Q: The target is an ATP synthase F1 complex delta/epsilon subunit N-terminal domain-containing protein from unclassified Candidatus Omnitrophota.

Target sequence: MASLKSRVPPKIMEKDFLLTILCPDKKLYEGRIKSLIVPSELGYLGVLANHAPLITNLVPGKITIRNPSDEITVLHAHGKGFLEVFKNNVTLLVSAA

Starting nanobody, numbered sequentially: QWQLVESGGGLVQAGGSLRLSCTASGFTFSTHGMGWYRQTAGNEREWVAFINPAGGTGYADSVKGRFTISRDNAKNTVYLQMNSLKPEDTAVYYCAALVHENVGGTRSAHAYWGQGTPVTVSS

Backbone model:
């Protein structure tokens, strides 16, 4: 009888998260990233992995994306939208690119 | 496979109220975000309201205080209560489902749309 049990509940601390940017008829971005800066109604907001749940409005402005290789992508939100953070899934709902 | 059917649109005078409904089929409603878009005659599309699976909500500034999004997960239905309607609220209103899929460890997100329900607010 084995006296050892494999109980490795690996506490996986995510270092990145999935970002999806959607407009009504298409996906403008999808990828795993390590940081996001967005123009929220309360000012620019930074999002990292494991961020608490959040829904807030987006205003026009710069979206800054850093991927796991530290490459920067800059997009511009030209209209209003929503940010949703839920676990390690982050979704930007935008009206136009 | 995924189907969203909007209802409740119509003609109403300014200051009036309408309640839009959107019934979903072909997916587990309770685990997904739901929202409402509108498209005006000038083809401007605007996210109007969003509700996540936990019941958190967001609204466009243009409708805050006048519109309320809610969901009834037992009926697979999301609602948009529209009060104090203005002529600028005239648009086709589309229900949207934000679906997160996790297939084989690969996550993705998709949006699905209904066919829309027209709302006309006369002065």
């Amino acid at each position: 009888m084995a006296s050892l049990k494999s109980r490795v509940p690996p506490k996986i601390m995510e270092k990145d998260f999935l970002l999806t940017i959607l407009c009504p008829d298409k996906k403008l971005y999808e990828g795993r990233i390590k940081s996001l800066i967005v123009p929220s109604e309360l000012g620019y907001l930074g999002v990292l992995a494991n961020h608490a749940p959040l829904i807030t409005n987006l205003v026009p402005g710069k979206i800054t994306i850093r991927n796991p290789s530290d490459e920067i992508t800059v997009l511009h939100a030209h209209g209003k939208g929503f940010l949703e953070v839920f676990k390690n899934n982050v979704t930007l709902l935008v009206s136009a690119a | 496979q995924w189907q969203l059917v909007e209802s409740g649109g119509g003609l109403v005078q300014a200051g009036g109220s309408l309640r839009l409904s959107c019934t979903a089929s072909g997916f587990t409603f309770s685990t997904h975000g739901m929202g409402w878009y509108r498209q005006t005659a000038g083809n401007e599309r605007e996210w109007v309201a969003f509700i996540n699976p936990a019941g958190g909500t967001g609204y466009a500034d243009s409708v805050k205080g006048r519109f309320t999004i809610s969901r009834d997960n037992a009926k697979n239905t999301v609602y948009l209560q529209m009060n104090s309607l203005k002529p600028e609220d005239t648009a086709v209103y589309y229900c949207a489902a934000l679906v997160h899929e996790n297939v084989g460890g690969t996550r993705s997100a998709h949006a699905y749309w209904g066919q829309g329900t027209p709302v006309t607010v006369s002065s």

A: All structures and binding outcomes here are computed predictions, not laboratory measurements.

Q: The binder's Ala109, in CDR3, rests on target Thr20 and makes backbone hydrogen bonds to target Lys27 and Glu30. With Ala109 to Glu, is binding tightened or loosened?

A: Greatly loosened, by the look of the prediction, which finds no reliable pose. The new negative charge may be repelled by target Glu30.

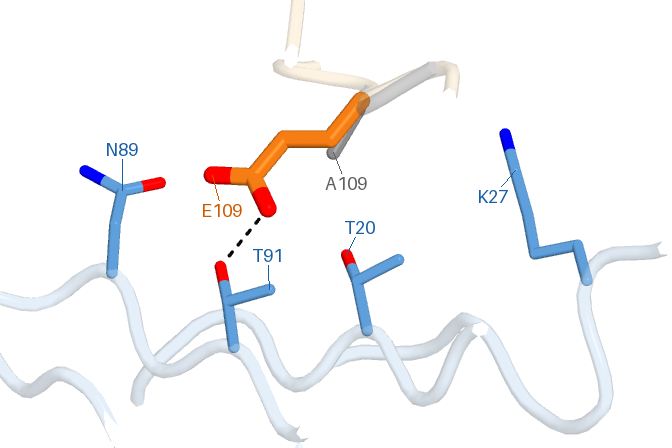
Ala109 to Glu, with the old side chain gray, the new one orange, and target Thr20, Lys27, Asn89 and Thr91 blue. Dashes in these pictures mark polar contacts in a single prediction; some don't hold up in repeat predictions, and the text doesn't count them.

Q: CDR3's Leu98 touches target Thr91. If the incumbent, the best design so far, acquires Leu98 to Val, which way does binding move?

A: Downward, the prediction says. Valine contacts target Leu22 and Leu93 instead, and binder Asn52 leaves target Ile55. The shorter side chain probably cannot reach as far.

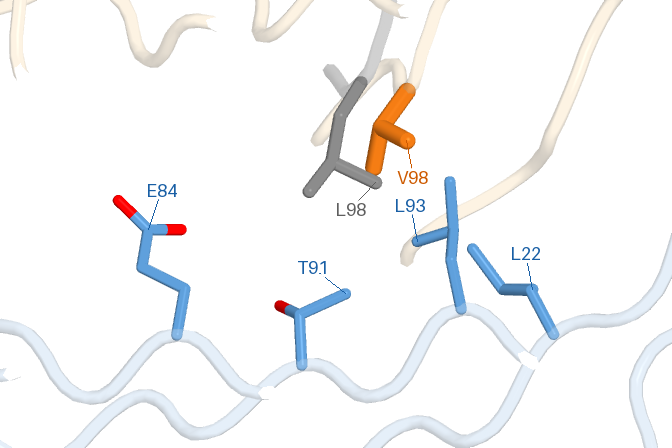
Leu98 to Val, with target Leu22, Glu84, Thr91 and Leu93.

Q: Suppose the replacement is Ala109 to Leu, at the contact with target Thr20. Is that an upgrade?

A: Yes, a large predicted upgrade, and it becomes the incumbent. Leucine keeps alanine's contacts and adds target Thr91, while binder Ala54 meets target Phe86. In this design, the extra nonpolar bulk seems to cover the target's strands better.

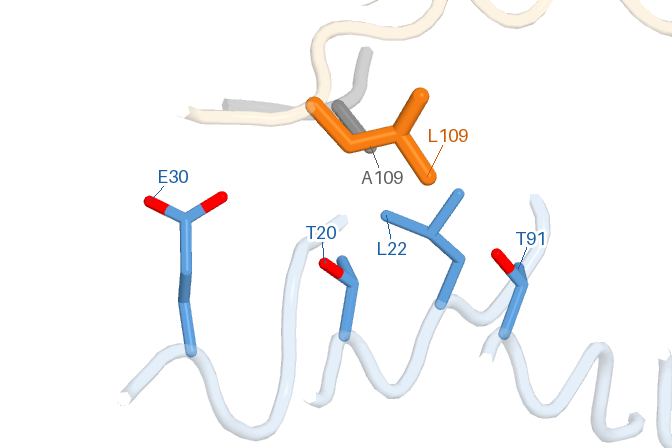
Ala109 to Leu, with target Thr20, Leu22, Glu30 and Thr91.

Q: CDR2's Asn52 now touches target Ile55 and hydrogen-bonds to target Glu84, while binder Gly58, Arg107 and Ser108 only graze the surface. Is combining Asn52 to Gln, Gly58 to Lys, Arg107 to Gln and Ser108 to Thr expected to enhance or reduce affinity?

A: It is expected to reduce it sharply, with no dependable pose. Larger CDR2 residues may crowd the interface, but no replacement can be singled out.

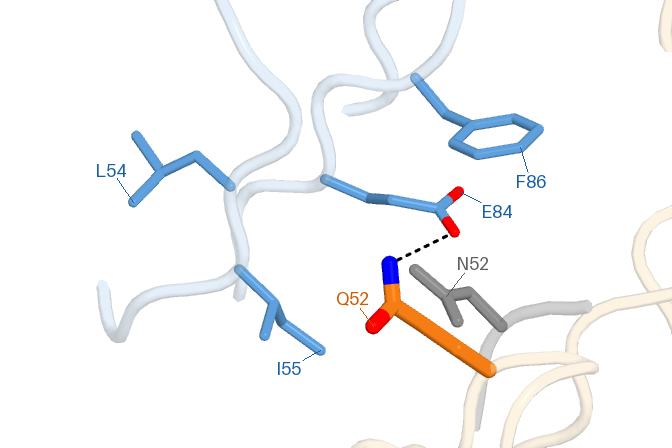
Asn52 to Gln, with target Ile55, Glu84 and Phe86.

Q: CDR3's His100 lies against target Asn89. Verdict on His100 to Ser?

A: Strongly detrimental in the prediction, leaving the binder's placement uncertain. Serine is probably too small to replace the ring's contact.

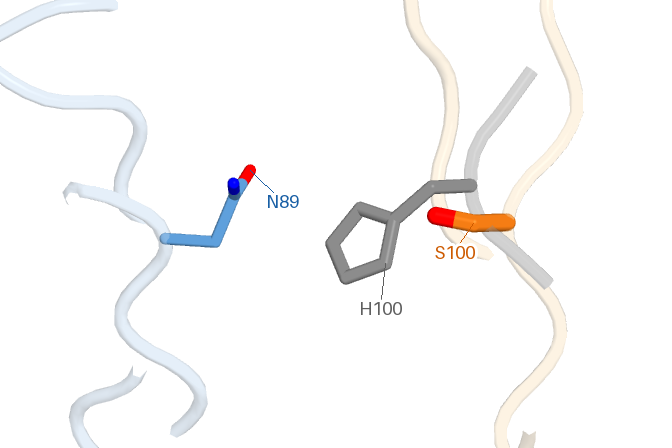
His100 to Ser, with target Asn89.

Q: Binder Leu109 covers target Thr20 and Thr91. Does Leu109 to Thr tighten or loosen binding?

A: It loosens it, as modelled. The backbone bonds survive and binder Arg107 gains a salt bridge to target Glu14, but the contact with target Thr91 goes, as do CDR2's hydrogen bond to target Glu84 and binder Ala54's contact with target Phe86. Reduced packing may be the cost.

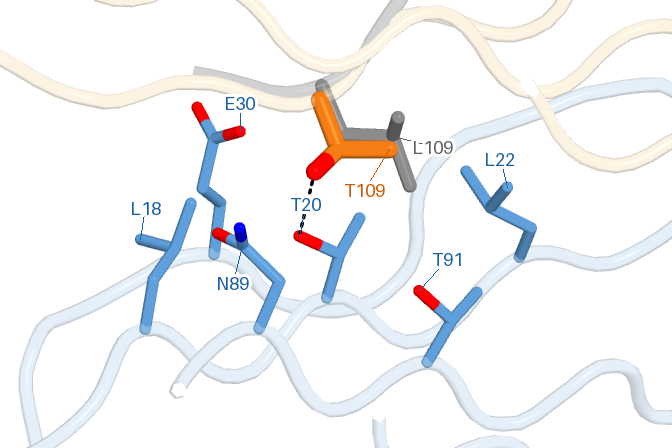
Leu109 to Thr, with target Thr20, Leu22, Glu30 and Thr91.

Q: In CDR3, His110 scarcely reaches target Lys27, and Ala111 just brushes target Leu22. If the incumbent acquires His110 to Asn and Ala111 to Leu, where does binding go?

A: Upward, by prediction, and both are kept. Asn110 hydrogen-bonds to target Lys27, and binder Leu111 and Leu109 settle against target Leu22. These gains apparently outweigh losses elsewhere, including binder Asp61's salt bridge to target Lys80, though each replacement's share is unknown.

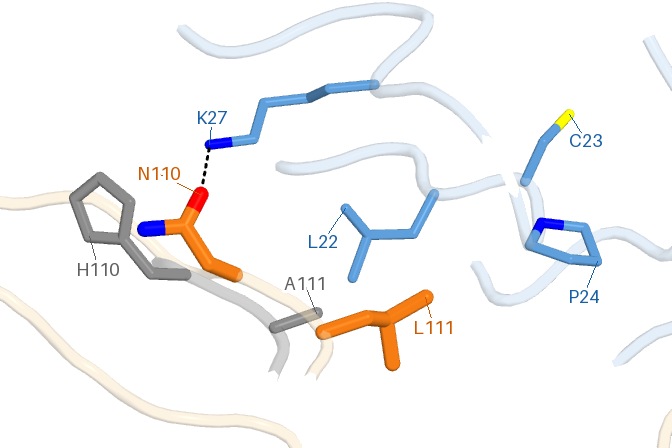
His110 to Asn and Ala111 to Leu, with target Leu22, Pro24 and Lys27.

Q: CDR3's Arg107 now skims target Glu30. Would Arg107 to Pro be an upgrade?

A: No, more of a wash in the prediction, so arginine stays. Proline makes the same faint contact, suggesting this side chain contributes little here.

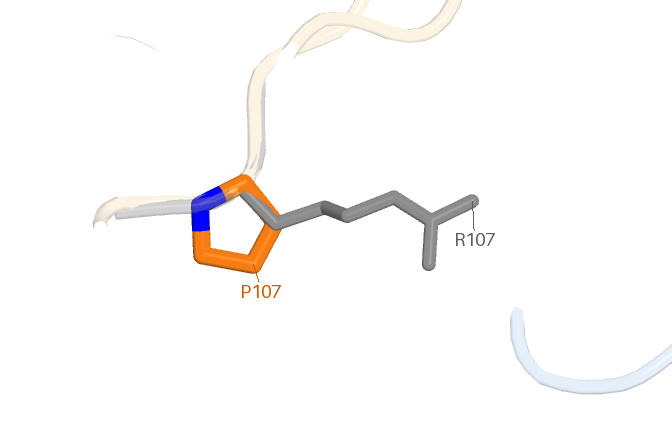
Arg107 to Pro, with no target residue close enough to draw.

Q: CDR2's Ala54 touches target Phe86, and its Gly56 grazes target Ile55. CDR3's Val103 has no steady contact, while its Leu109 covers target Thr20, Leu22 and Thr91. Is a step with Ala54 to Ile, Gly56 to Ile, Val103 to Ile and Leu109 to Ala expected to enhance or reduce affinity?

A: It is expected to enhance it, and all are carried forward. Ile54 lies on target Pro53 and Phe86, and Ile56 on target Pro53 and Ile55, plausibly covering a hydrophobic patch. Ile103 still has no steady partner, and Ala109 keeps target Thr20 and its backbone bonds. Binder Leu98, His100 and Leu111 gain packing, while binder Phe50 and Asn52 lose contacts. This step alone cannot divide the credit.

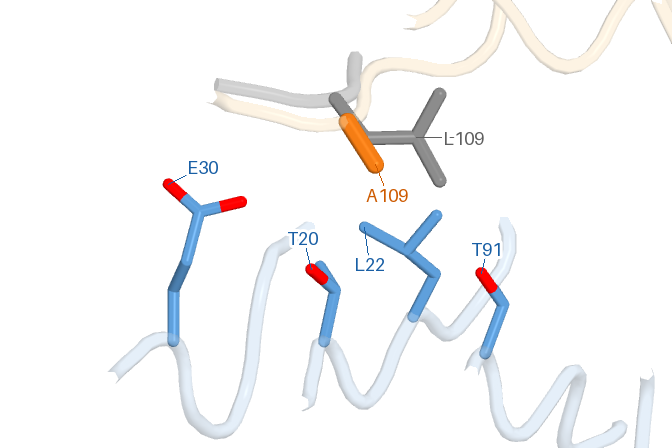
Leu109 to Ala, with target Thr20, Leu22, Glu30 and Thr91.

Q: Binder Ala109 again rests on target Thr20. Verdict on Ala109 to Leu in this incumbent?

A: Strongly detrimental, as computed. Leucine reaches target Thr91 again, but binder Leu98 loses that contact, binder Ile56 leaves target Pro53, and framework Trp47 stops packing against target Val94. The replacement that helped earlier now hurts, perhaps because bulkier residues elsewhere leave the binder less freedom to accommodate it.

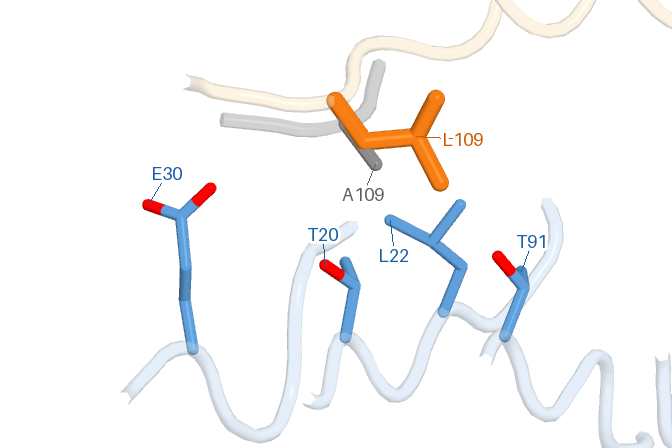
Ala109 to Leu, with target Thr20, Leu22, Glu30 and Thr91.

Q: CDR2's Phe50 sits on target Phe82, Glu84 and Leu93, and CDR3's Ser108 brushes target Leu18, Lys27 and Glu30. With Phe50 to Leu and Ser108 to Pro, is binding tightened or loosened?

A: Loosened, going by the prediction. Leu50 adds target Ile55, and Pro108 presses on target Leu18 and Glu30. Binder Ala109 trades its backbone bond with target Glu30 for one with Thr20, and binder Trp47 loses packing on target Val94. Either the missing aromatic ring or a stiffened loop could be responsible.

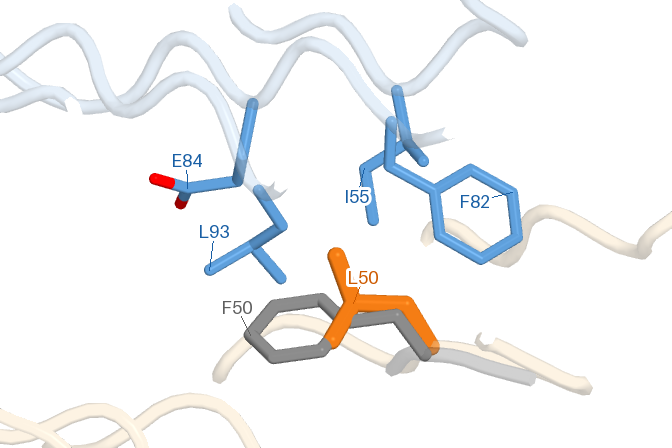
Phe50 to Leu, with target Ile55, Phe82, Glu84 and Leu93.

Q: Binder Leu98 contacts target Thr91, while binder Ser108 touches only lightly. With Leu98 to Asp and Ser108 to Arg, which way would binding move?

A: Far downward, the model suggests, with no convincing pose. Burying a charge near target Leu22, Leu93 and acidic Glu84 is a likely penalty, though arginine may contribute.

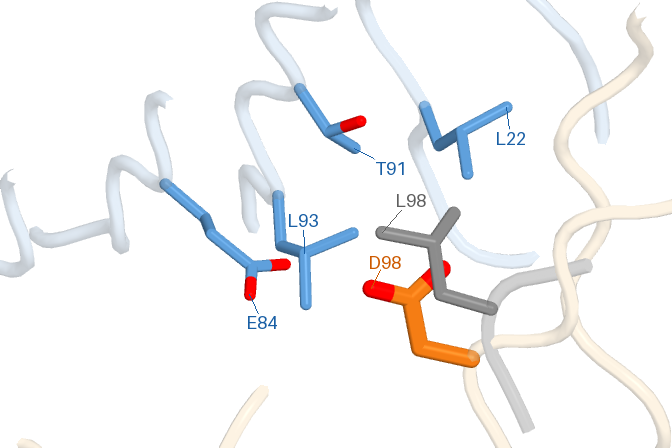
Leu98 to Asp, with target Leu22, Glu84, Thr91 and Leu93.

Q: Binder Phe50 lies against target Glu84 and its nonpolar neighbours, and binder Asn110 bonds to target Lys27. Suppose someone swaps in Phe50 to Lys and Asn110 to Trp. An upgrade?

A: No, a predicted downgrade. Lys50 forms a salt bridge with target Glu84, but Trp110 hardly reaches target Lys27. The charge pair may not repay the lost phenyl ring and hydrogen bond.

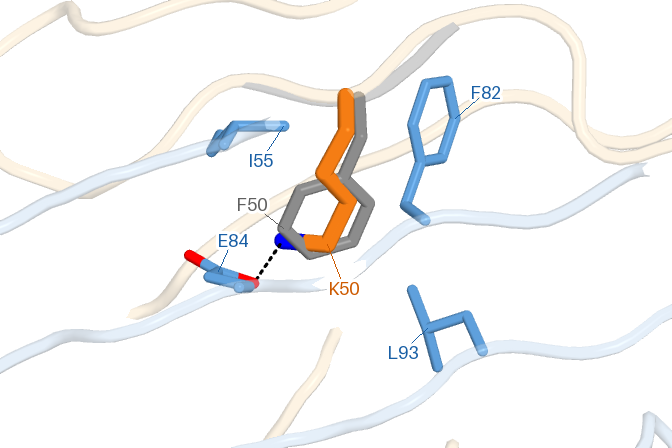
Phe50 to Lys, with target Ile55, Phe82, Glu84 and Leu93.

Q: At the contact with target Thr91, is Leu98 to Tyr expected to be affinity-enhancing or affinity-reducing?

A: Expected to be strongly reducing. Tyrosine meets target Leu93 instead, which binder Trp47 leaves, and framework Tyr37 and Trp47 lose hydrogen bonds to the target backbone. The large ring probably pushes the framework out of position.

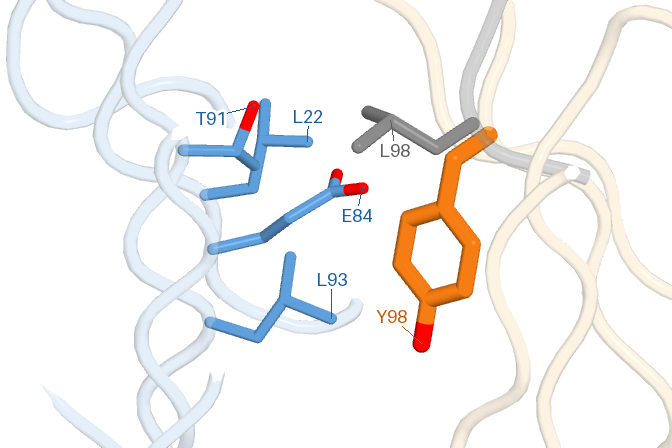
Leu98 to Tyr, with target Leu22, Glu84, Thr91 and Leu93.

Q: Verdict on Leu98 to Asn, at that same contact?

A: Strongly detrimental, by prediction. Asparagine hydrogen-bonds to target Glu84 and Thr91, yet binder Tyr37 loses target Pro24 and Ser95, and binder Trp47 leaves target Leu93. The new bonds may not repay stripping water from a polar group.

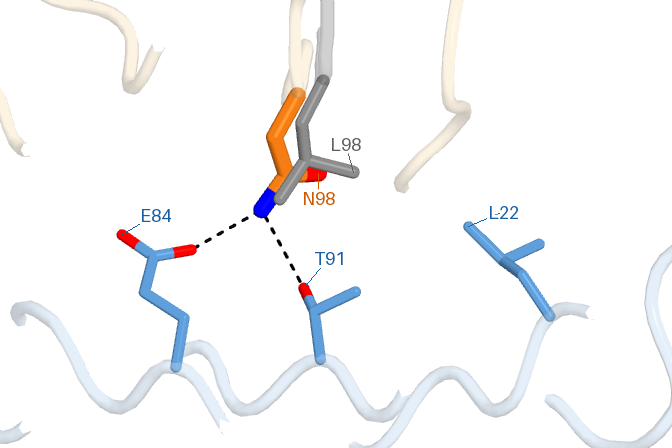
Leu98 to Asn, with target Leu22, Glu84 and Thr91.

Q: In CDR3, His100 and Arg107 contact target Asn89, Asn110 bonds to target Lys27, and Leu111 covers target Leu22 and Leu93. Do His100 to Tyr, Arg107 to Gln, Asn110 to Phe and Leu111 to Tyr together tighten or loosen binding?

A: They loosen it greatly, as modelled. Tyr100 and Gln107 reach target Leu18, and Tyr100 bonds to target Thr91. However, Phe110 lacks asparagine's bond, Tyr111 misses target Leu93, and framework bonds to target Val94 and Ser95 break. The combined bulk may shift the binder.

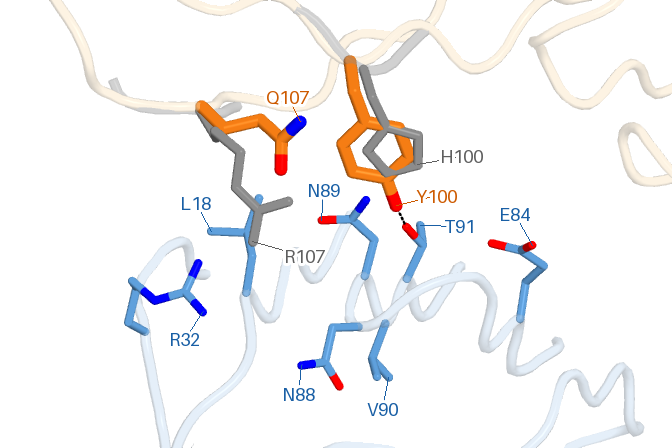
His100 to Tyr and Arg107 to Gln, with target Leu18, Arg32, Asn89 and Thr91.

Q: The binder's own Pro53, in CDR2, touches target Phe86. Its Leu98 meets target Thr91, its Ser108 sits at the edge, and its Asn110 bonds to target Lys27. Where would binding go with Pro53 to Ser, Leu98 to Asp, Ser108 to Glu and Asn110 to Gly?

A: Steeply downward in the prediction, without a trustworthy pose. Aspartate at binder position 98 is again a suspect, though the others may also cost contacts or loop rigidity.

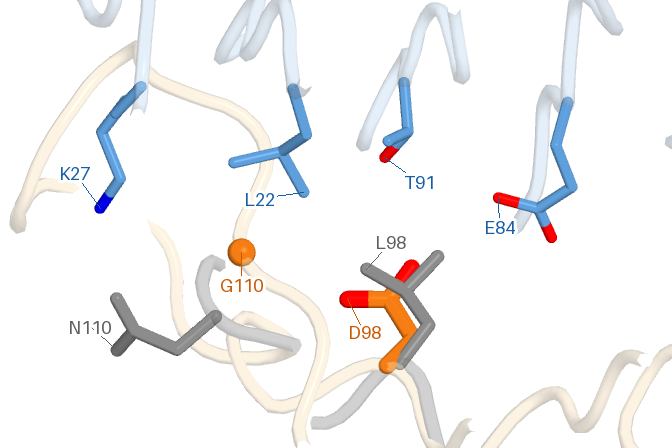
Leu98 to Asp and Asn110 to Gly, laid onto the earlier design's pose, with target Leu22, Lys27, Glu84 and Thr91.

Q: CDR2's Tyr59 bonds through its backbone to target Asn57, and CDR3's His100 touches target Asn89. Would Tyr59 to Gly with His100 to Phe be an upgrade?

A: No, a computed downgrade. Both contacts persist and Phe100 adds target Leu18, so the contacts do not explain it.

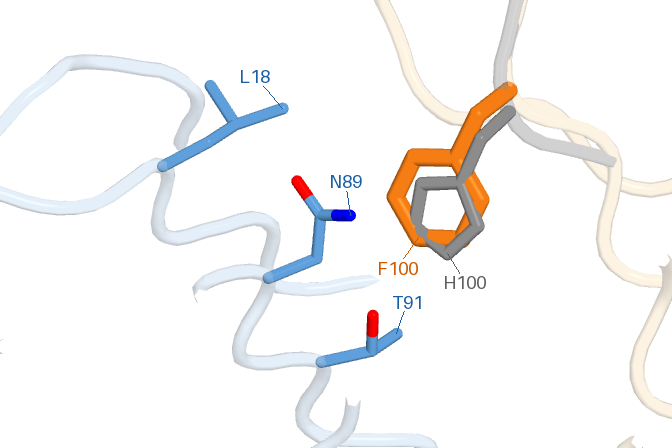
His100 to Phe, with target Leu18, Asn89 and Thr91.

Q: CDR2's Thr57 and Gly58 graze target Ile55, while CDR3's Ser108 skims target Leu18 and its Leu111 covers target Leu22 and Leu93. Verdict on Thr57 to Val, Gly58 to His, Ser108 to Pro and Leu111 to Phe?

A: Strongly detrimental, as predicted, with no well-defined complex. Crowding is plausible, but its source cannot be isolated.

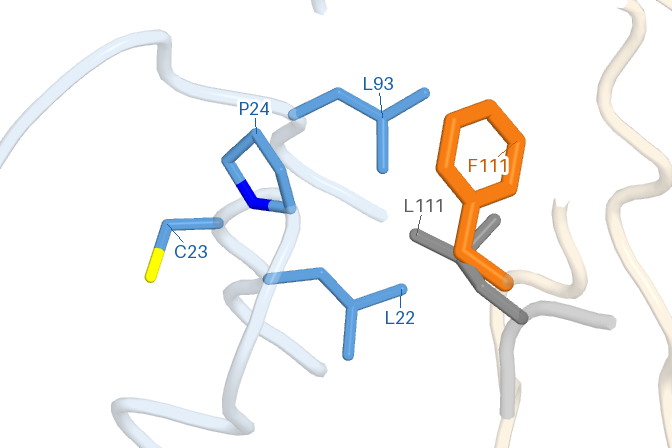
Leu111 to Phe, with target Leu22, Pro24 and Leu93.

Q: Which design is best overall?

A: The one carrying Ala54 to Ile, Gly56 to Ile, Val103 to Ile, His110 to Asn and Ala111 to Leu, with alanine restored at 109. It is predicted to bind far better than the start, with a confidently modelled interface.

Final sequence: QWQLVESGGGLVQAGGSLRLSCTASGFTFSTHGMGWYRQTAGNEREWVAFINPIGITGYADSVKGRFTISRDNAKNTVYLQMNSLKPEDTAVYYCAALVHENIGGTRSANLYWGQGTPVTVSS

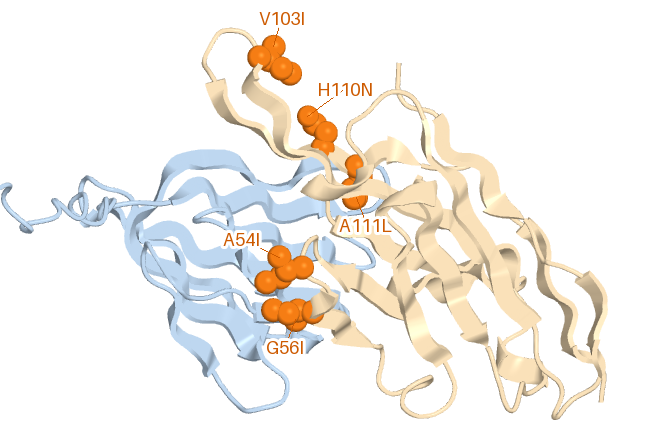
The final complex, with the target pale blue, the binder pale orange, and side chains that differ from the start as orange spheres.

Q: What does this target want from a binder?

A: The predictions favor closely fitted nonpolar side chains across its strands. In CDR3, that means leucine at 98 against target Thr91, histidine at 100 beside target Asn89, and the pairing of Asn110, bonded to target Lys27, with Leu111 over target Leu22 and Leu93. Binder position 109 supplies backbone hydrogen bonds, and its best size depends on context: leucine in the starting design, alanine in the final one.

In CDR2, the favored design keeps aromatic Phe50 and places isoleucines at 54 and 56 over target Pro53, Ile55 and Phe86, although that evidence comes from combined replacements. Framework Tyr37, Trp47 and Trp113 hold the region around target Pro24 and Leu93 to Ser95, and binder Lys64 pairs with target Glu41.

The predictions disfavor shorter, polar or aromatic residues at binder position 98, serine at 100, glutamate at 109, and combinations that enlarge Gly58 or put aromatics at 110 or 111. They also warn against trading well-fitted packing for a new hydrogen bond or salt bridge.